A histidine on a helix near the start of the target, a bacterial DUF4258 domain-containing protein, meets side chains from two helices of a 94-residue minibinder.

Target sequence: MNYELTVHAQESLNKRRNIRLEWLERVLERPQLIEADALDAELEHRLGKIDEFEGWVLRVIVNPHVEPVRVITVFFDRAMRGKL

Starting binder: MSRRARRDLREARQLARILLRLVAQFEANPEDASDEMLDVSGLMVAELGEILRERLGRENGRTVREVQAMRARGERPTPRQLREAYDEIARARQ

Co-folded model of the target and the binder:
Amino acid sequence: MNYELTVHAQESLNKRRNIRLEWLERVLERPQLIEADALDAELEHRLGKIDEFEGWVLRVIVNPHVEPVRVITVFFDRAMRGKL
Amino acid sequence: MSRRARRDLREARQLARILLRLVAQFEANPEDASDEMLDVSGLMVAELGEILRERLGRENGRTVREVQAMRARGERPTPRQLREAYDEIARARQ
């Protein structure tokens, strides 16, 4: 799917280096869970377990209402560990 | 206000709301504040600051204000600084 990274998302991926783009793209395209953002109606969270990274859950926060879909941030969410 | 400035403010608002959610989560469950989530939170704070201070400051005539401040201190702006300030004024008229 087509997507765009914000400046923050791109800088974060470059600096932290713990997230492969293939994992981001997998969760963007085939999320295991989708949640609406509690504070911003333009945002949703897409979650997926990454078996290659000890089964940690990747949370991708996106604006799906623009074309291309815009990725705001991405991180491994400790609170979700073992819950997917 | 320009289209670019509106997009920057929307992005700043989104980062601020994500940060507020994370802070509320950390207050309720401090053990959720892993090194990973703290690192990404710090990067969001840095980008929010960059949007507000640098990008919106440039839009609102920050270079003009710097030239004015230099002159008030008796300092002489360089030709490049003057050109940038004039370009800033020209953009603000659009």

That histidine, His8, lies beside target strands bearing Ile61, Ile72, Thr73 and Phe75, with charged residues around them. Every structure and binding effect described here is predicted by computation, not measured. Each mutant carries one replacement in the binder and is compared with the baseline, the best design so far.

## Isoleucine at 44

The first mutant has isoleucine in place of Met44, which packs against the target's His8 and Thr73 from the binder's second helix. The modelled interface deteriorates. Isoleucine keeps His8 but loses Thr73, probably because it is shorter and branched. New packing by the binder's Ile18 and Leu22 does not compensate, and methionine stays.

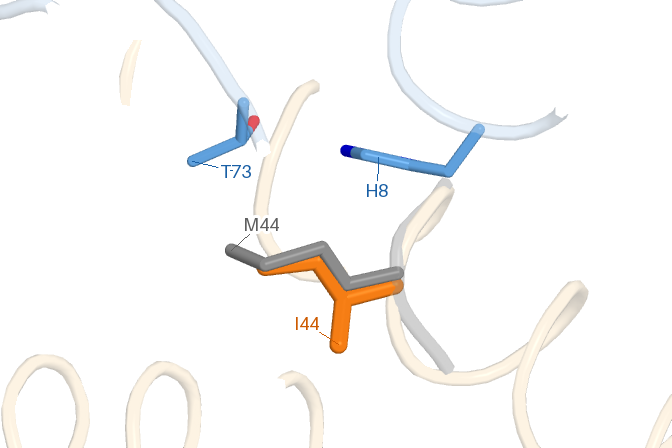
Isoleucine (orange) in place of Met44 (gray), with the target's His8 and Thr73 in blue. Only one of the repeated predictions is pictured each time, with dashes for its possible hydrogen bonds; the discussion ignores those that don't recur across predictions.

## Leucine at 14

Leucine goes in place of Gln14, a first-helix residue that hydrogen-bonds to target Glu42 and rests against Leu43. This is predicted to be very damaging. No reliable binding arrangement emerges, possibly because leucine cannot supply the hydrogen bond.

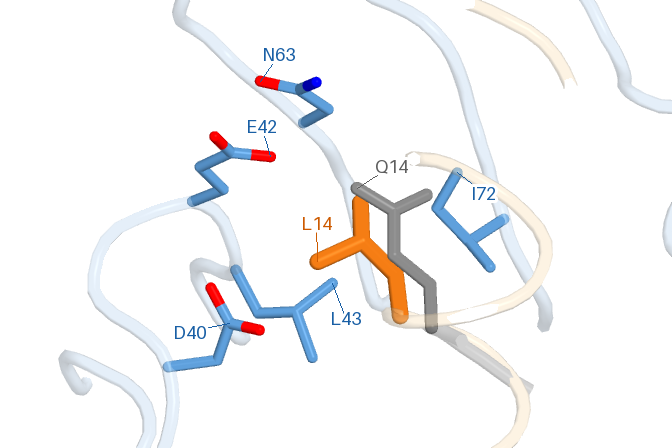
Leucine in place of Gln14, near target Asp40, Glu42, Leu43 and Ile72.

## Arginine at 47

On the second helix, arginine in place of Glu47 reverses the charge of a side chain lying against target Val7 and His8. The modelled interface improves greatly, and this mutant becomes the baseline. Arginine touches the same residues, so its own contacts do not explain the gain. Elsewhere, binder Glu11 trades a salt bridge with target Arg70 for a hydrogen bond to the His8 backbone, and binder Gln14 reaches target Ile72, which may mean a better-seated first helix.

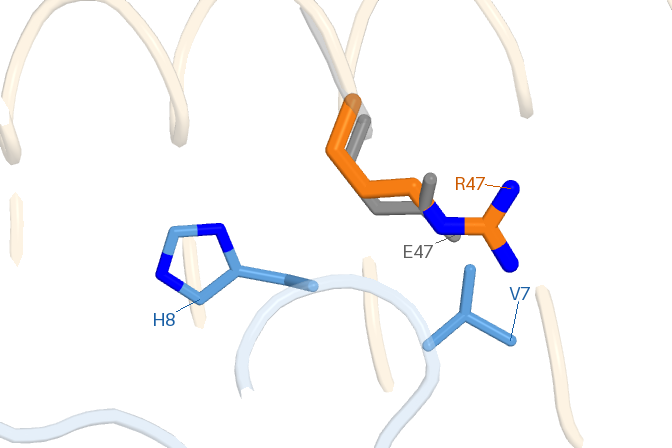
Arginine in place of Glu47, beside target Val7 and His8.

## Leucine at 18

The first helix's Ile18 sits among the target's hydrophobic Leu43, Ile61 and Ile72. Leucine in its place is predicted to be damaging. The Ile72 contact disappears, as does some packing farther along the binder. Since these side chains are isomers, the position of the branch probably matters.

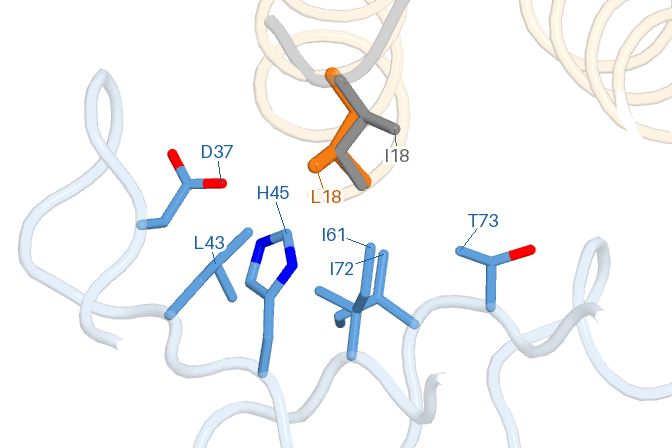
Leucine in place of Ile18, among target Leu43, Ile61 and Ile72.

## Glutamate at 39

Glutamate in place of Asp39 lengthens a second-helix side chain that only grazes target Arg16. The replacement is predicted to be tolerated, leaving the baseline as it is. Glutamate now packs against Arg16, but the extra contact apparently adds little.

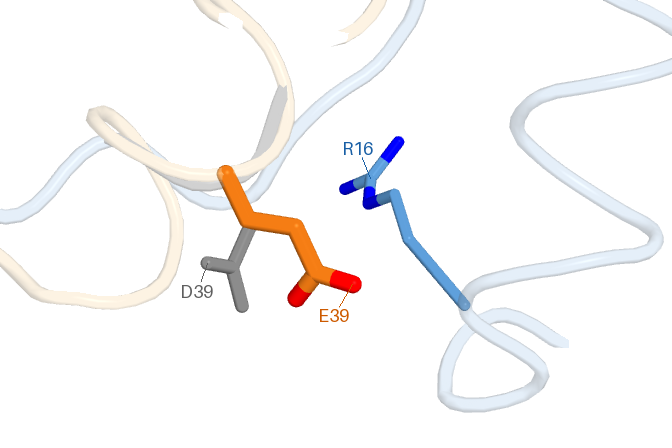
Glutamate in place of Asp39, next to target Arg16.

## Leucine at 36

This mutant has leucine in place of Glu36 on the second helix. The glutamate forms a salt bridge with target Arg16, hydrogen-bonds to Asn18 and the Phe76 backbone, and lies against Phe75 and Phe76. The modelled interface deteriorates sharply. Leucine finds the target's aromatic Phe53, Trp56 and Phe76, but nonpolar packing seems a poor exchange for the polar network.

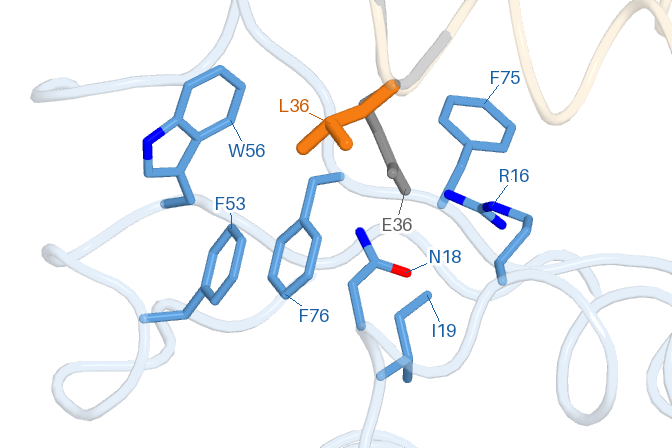
Leucine in place of Glu36, with target Arg16, Asn18, Phe53, Trp56 and Phe76.

## Tyrosine at 44

Tyrosine in place of Met44 puts a ring where methionine meets target His8 and Thr73. The predicted effect is severely damaging, and the binder can no longer be placed with confidence. A rigid, bulky ring may not fit a space that suits a flexible chain.

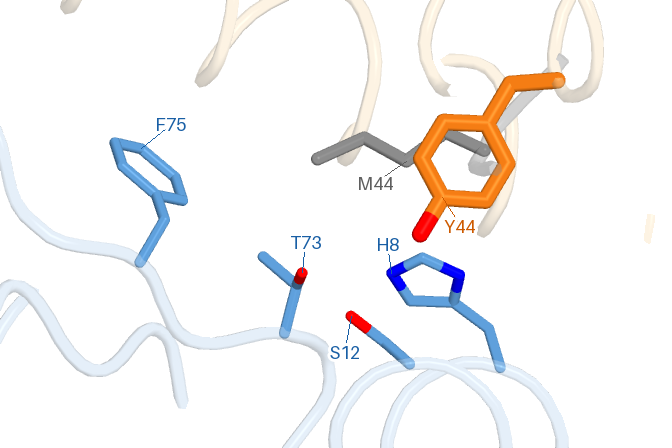
Tyrosine in place of Met44, overlaid on the earlier design's pose, with target His8, Ser12, Thr73 and Phe75.

## Asparagine at 44

With asparagine in place of Met44, a short polar group takes over the position against target His8 and Thr73. The modelled interface deteriorates greatly. Asparagine hardly reaches His8, the binder shifts, and its Glu11 gives up the backbone hydrogen bond and returns to target Arg70. Together, the replacements here suggest a need for methionine's combination of length, flexibility and nonpolar character.

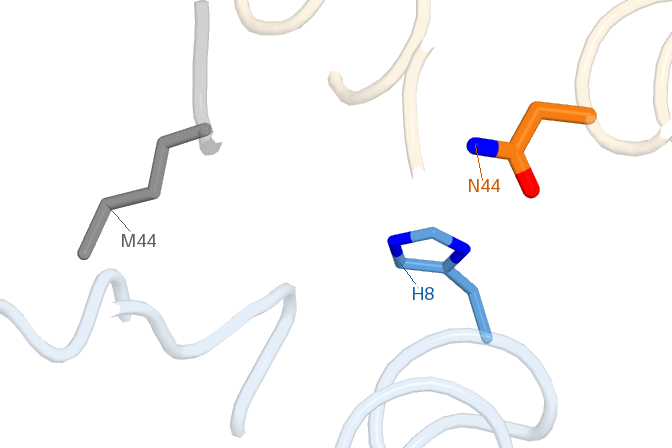
Asparagine in place of Met44 near target His8, with the old binder overlaid on the new pose.

## Tyrosine at 25

Tyrosine goes in place of Gln25, which just brushes target Asp77 and Ala79 from the first helix. This is predicted to be highly advantageous, and it joins Arg47 in the baseline. The ring packs against Ala79, plausibly covering surface that glutamine leaves open. Binder Ile18 gains target Thr73, while binder Arg21 leaves the like-charged target Arg59 for a salt bridge with Asp37. Some packing is lost too, but these indirect changes may contribute to the gain.

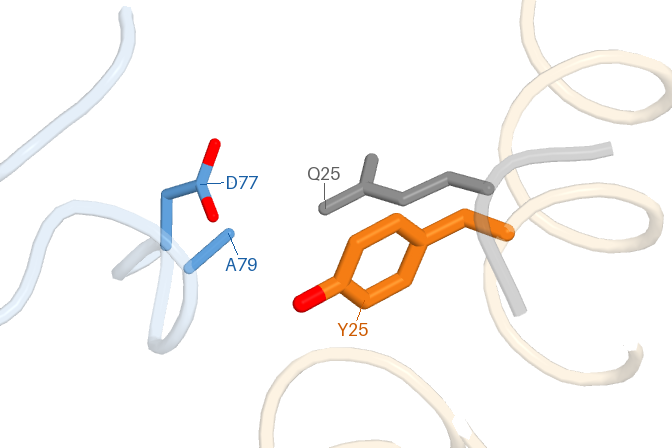
Tyrosine in place of Gln25, beside target Asp77 and Ala79.

## Lysine at 43

The binder's Leu43, on the second helix, leans on target Ser12 and Arg16. With lysine in its place, the modelled interface deteriorates badly. There is no dependable pose to inspect, though a positive charge beside Arg16 is a plausible cause.

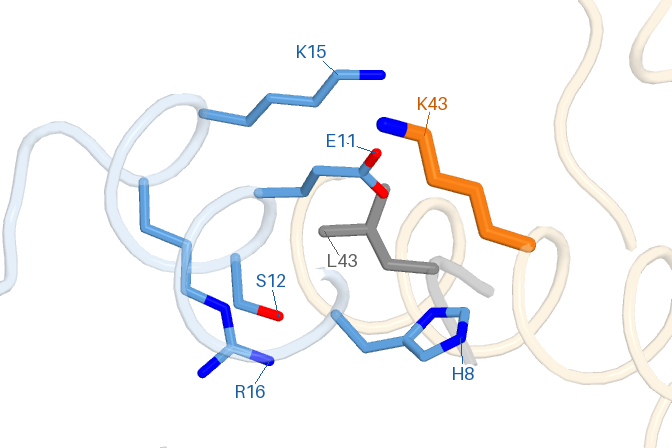
Lysine in place of binder Leu43, near target Ser12, Lys15 and Arg16.

## Serine at 32

In the loop between the two helices, serine stands in place of Asp32, the salt-bridge partner of target Arg78. The modelled interface holds steady, and the baseline is kept. Serine scarcely contacts Arg78, suggesting that this bridge contributes little.

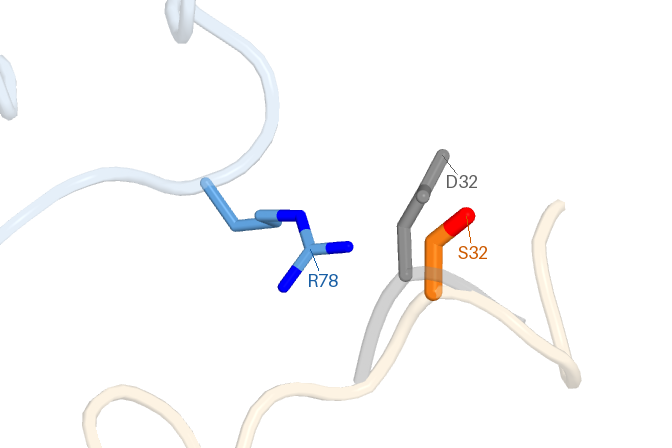
Serine in place of Asp32, next to target Arg78.

## Asparagine at 11

Next comes asparagine in place of the binder's Glu11, a first-helix residue that touches target Thr6 and hydrogen-bonds to the His8 backbone. The replacement is predicted to be highly damaging, and the binder's position becomes uncertain. Asparagine can form hydrogen bonds, but it may lack the reach or charge for this one.

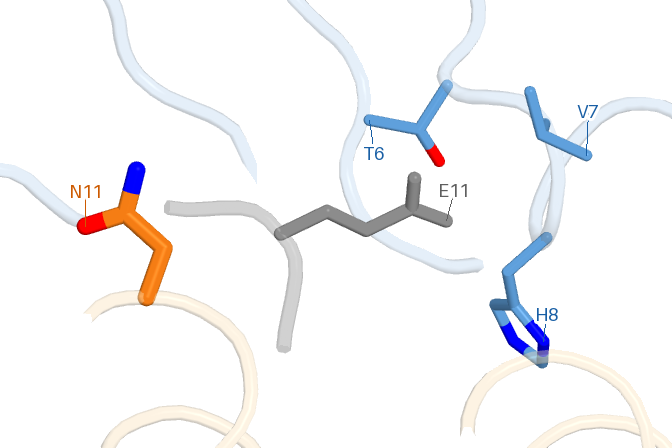
Asparagine in place of binder Glu11, overlaid on the earlier design's pose, with target Thr6, Val7 and His8.

## Serine at 11

Serine in place of binder Glu11 offers a small hydroxyl where glutamate meets target Thr6 and the His8 backbone. The modelled interface deteriorates steeply, again with no trustworthy pose. Both replacements are shorter and uncharged, so they cannot separate a need for length from a need for charge.

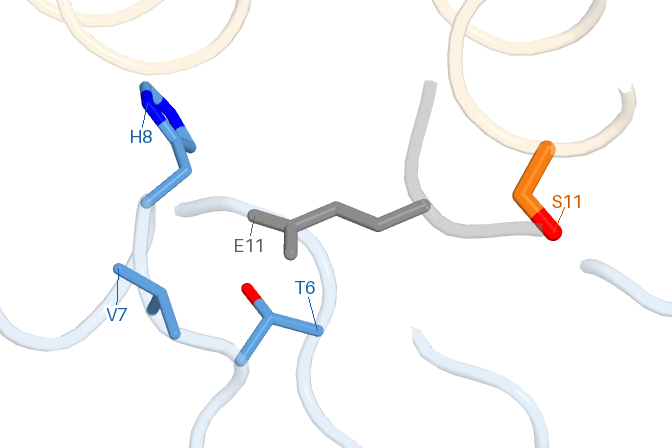
Serine in place of binder Glu11, overlaid on the earlier design's pose, with target Thr6, Val7 and His8.

## Lysine at 10

On the first helix, Arg10 forms a salt bridge with target Glu42. Lysine in its place is predicted to be tolerated but is not carried forward. The bridge persists, so either positive side chain appears to serve.

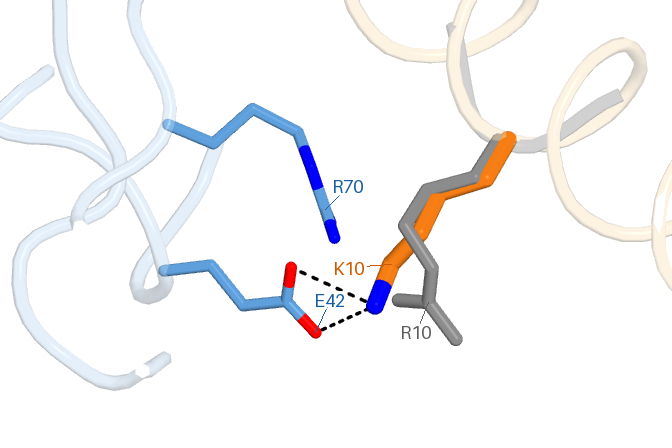
Lysine in place of Arg10, with target Glu42 and Arg70.

## Leucine at 13

One turn along, leucine goes in place of Arg13, which in the baseline only skims target Glu42. The modelled interface is essentially unchanged, and arginine stays. Leucine makes no lasting target contact, and there is probably little here to lose.

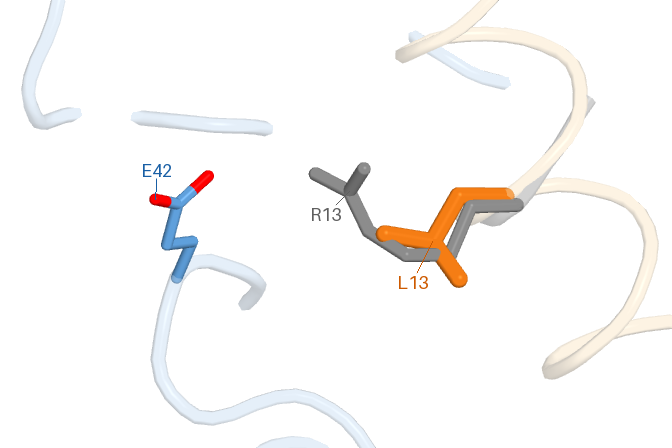
Leucine in place of Arg13, near target Glu42.

## Tyrosine at 40

Tyrosine in place of Val40 enlarges a second-helix residue set against target Arg16 and Phe75. It is predicted to be very damaging. Tyrosine keeps both partners, but contacts shift elsewhere: the binder's Ile18, Arg21 and Leu22 lose their packing against target Thr73, Leu39 and Phe75, respectively. The larger ring may keep the first helix from settling.

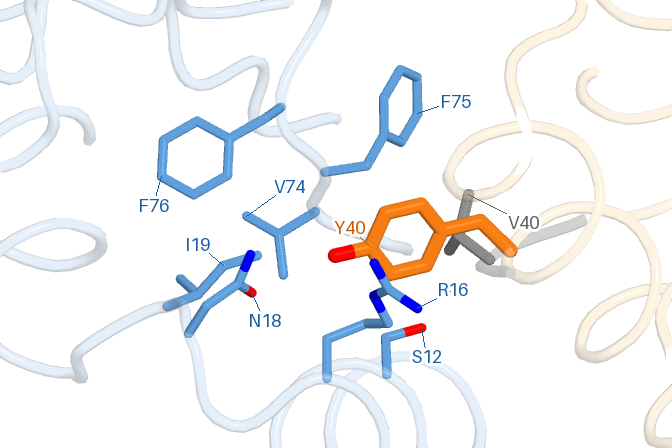
Tyrosine in place of Val40, with target Arg16, Phe75 and their neighbors.

## Leucine at 17

The first helix's Arg17 lies along target Leu39 and Asp40, forming a salt bridge with the latter. Leucine in its place leaves the modelled interface about as good, and the baseline stands. Only the Leu39 contact remains, so this bridge seems dispensable.

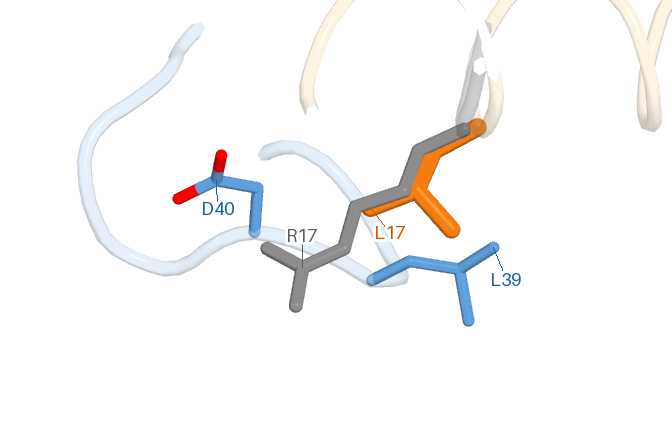
Leucine in place of Arg17, beside target Leu39 and Asp40.

## Alanine at 7

Alanine in place of Arg7 removes a first-helix positive charge close to the target's Arg70. The replacement is predicted to be tolerated, with no gain to carry forward. Alanine has no stable target contact, and binder Arg21 loses its bridge to target Asp37. Either the repulsion is mild or that loss may offset its relief.

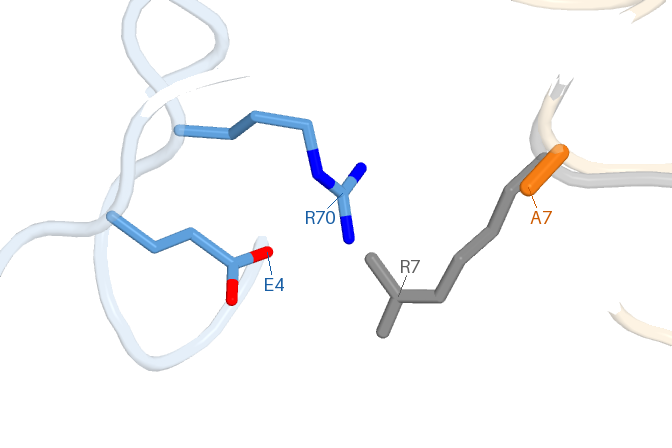
Alanine in place of Arg7, with target Glu4 and Arg70.

## The resulting design

The best design overall has arginine in place of Glu47 and tyrosine in place of Gln25. Its interface is modelled with confidence and is predicted to be far better than the starting one.

Final binder: MSRRARRDLREARQLARILLRLVAYFEANPEDASDEMLDVSGLMVARLGEILRERLGRENGRTVREVQAMRARGERPTPRQLREAYDEIARARQ

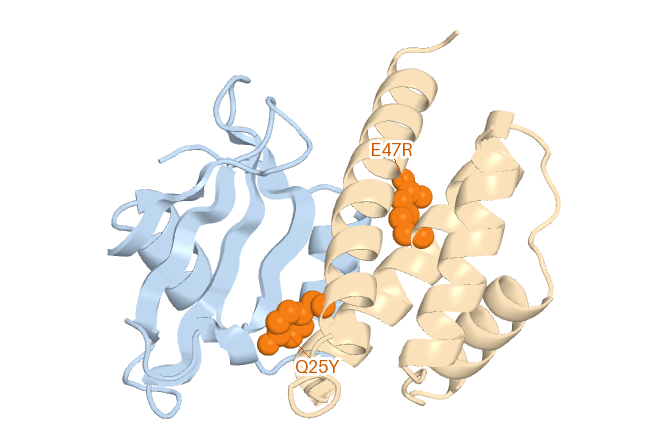
The final complex, with the target pale blue, the binder pale orange, and binder Tyr25 and Arg47 as orange spheres.

## What this target wants

Around the target's His8, the predictions favor a binder with flexible, nonpolar methionine at 44, arginine over glutamate at 47, and glutamate at 11 to reach the backbone. Across the target's strands and toward its Arg16, they favor closely fitted hydrophobic side chains: isoleucine at 18, a small valine at 40 and leucine at 43. Tyrosine at 25 extends the packing to target Ala79. The favored polar anchors are glutamine at 14, facing target Asp40 and Glu42, and glutamate at 36, facing target Arg16 and Asn18.

Binder positions 7, 10, 13, 17, 32 and 39 each tolerate the one replacement tried, sometimes despite a lost salt bridge. The predictions weigh against making the polar anchors hydrophobic, shortening the side chain at 11 or 44, moving the branch at 18, putting a bulky ring at 40 or 44, and placing a positive charge at 43.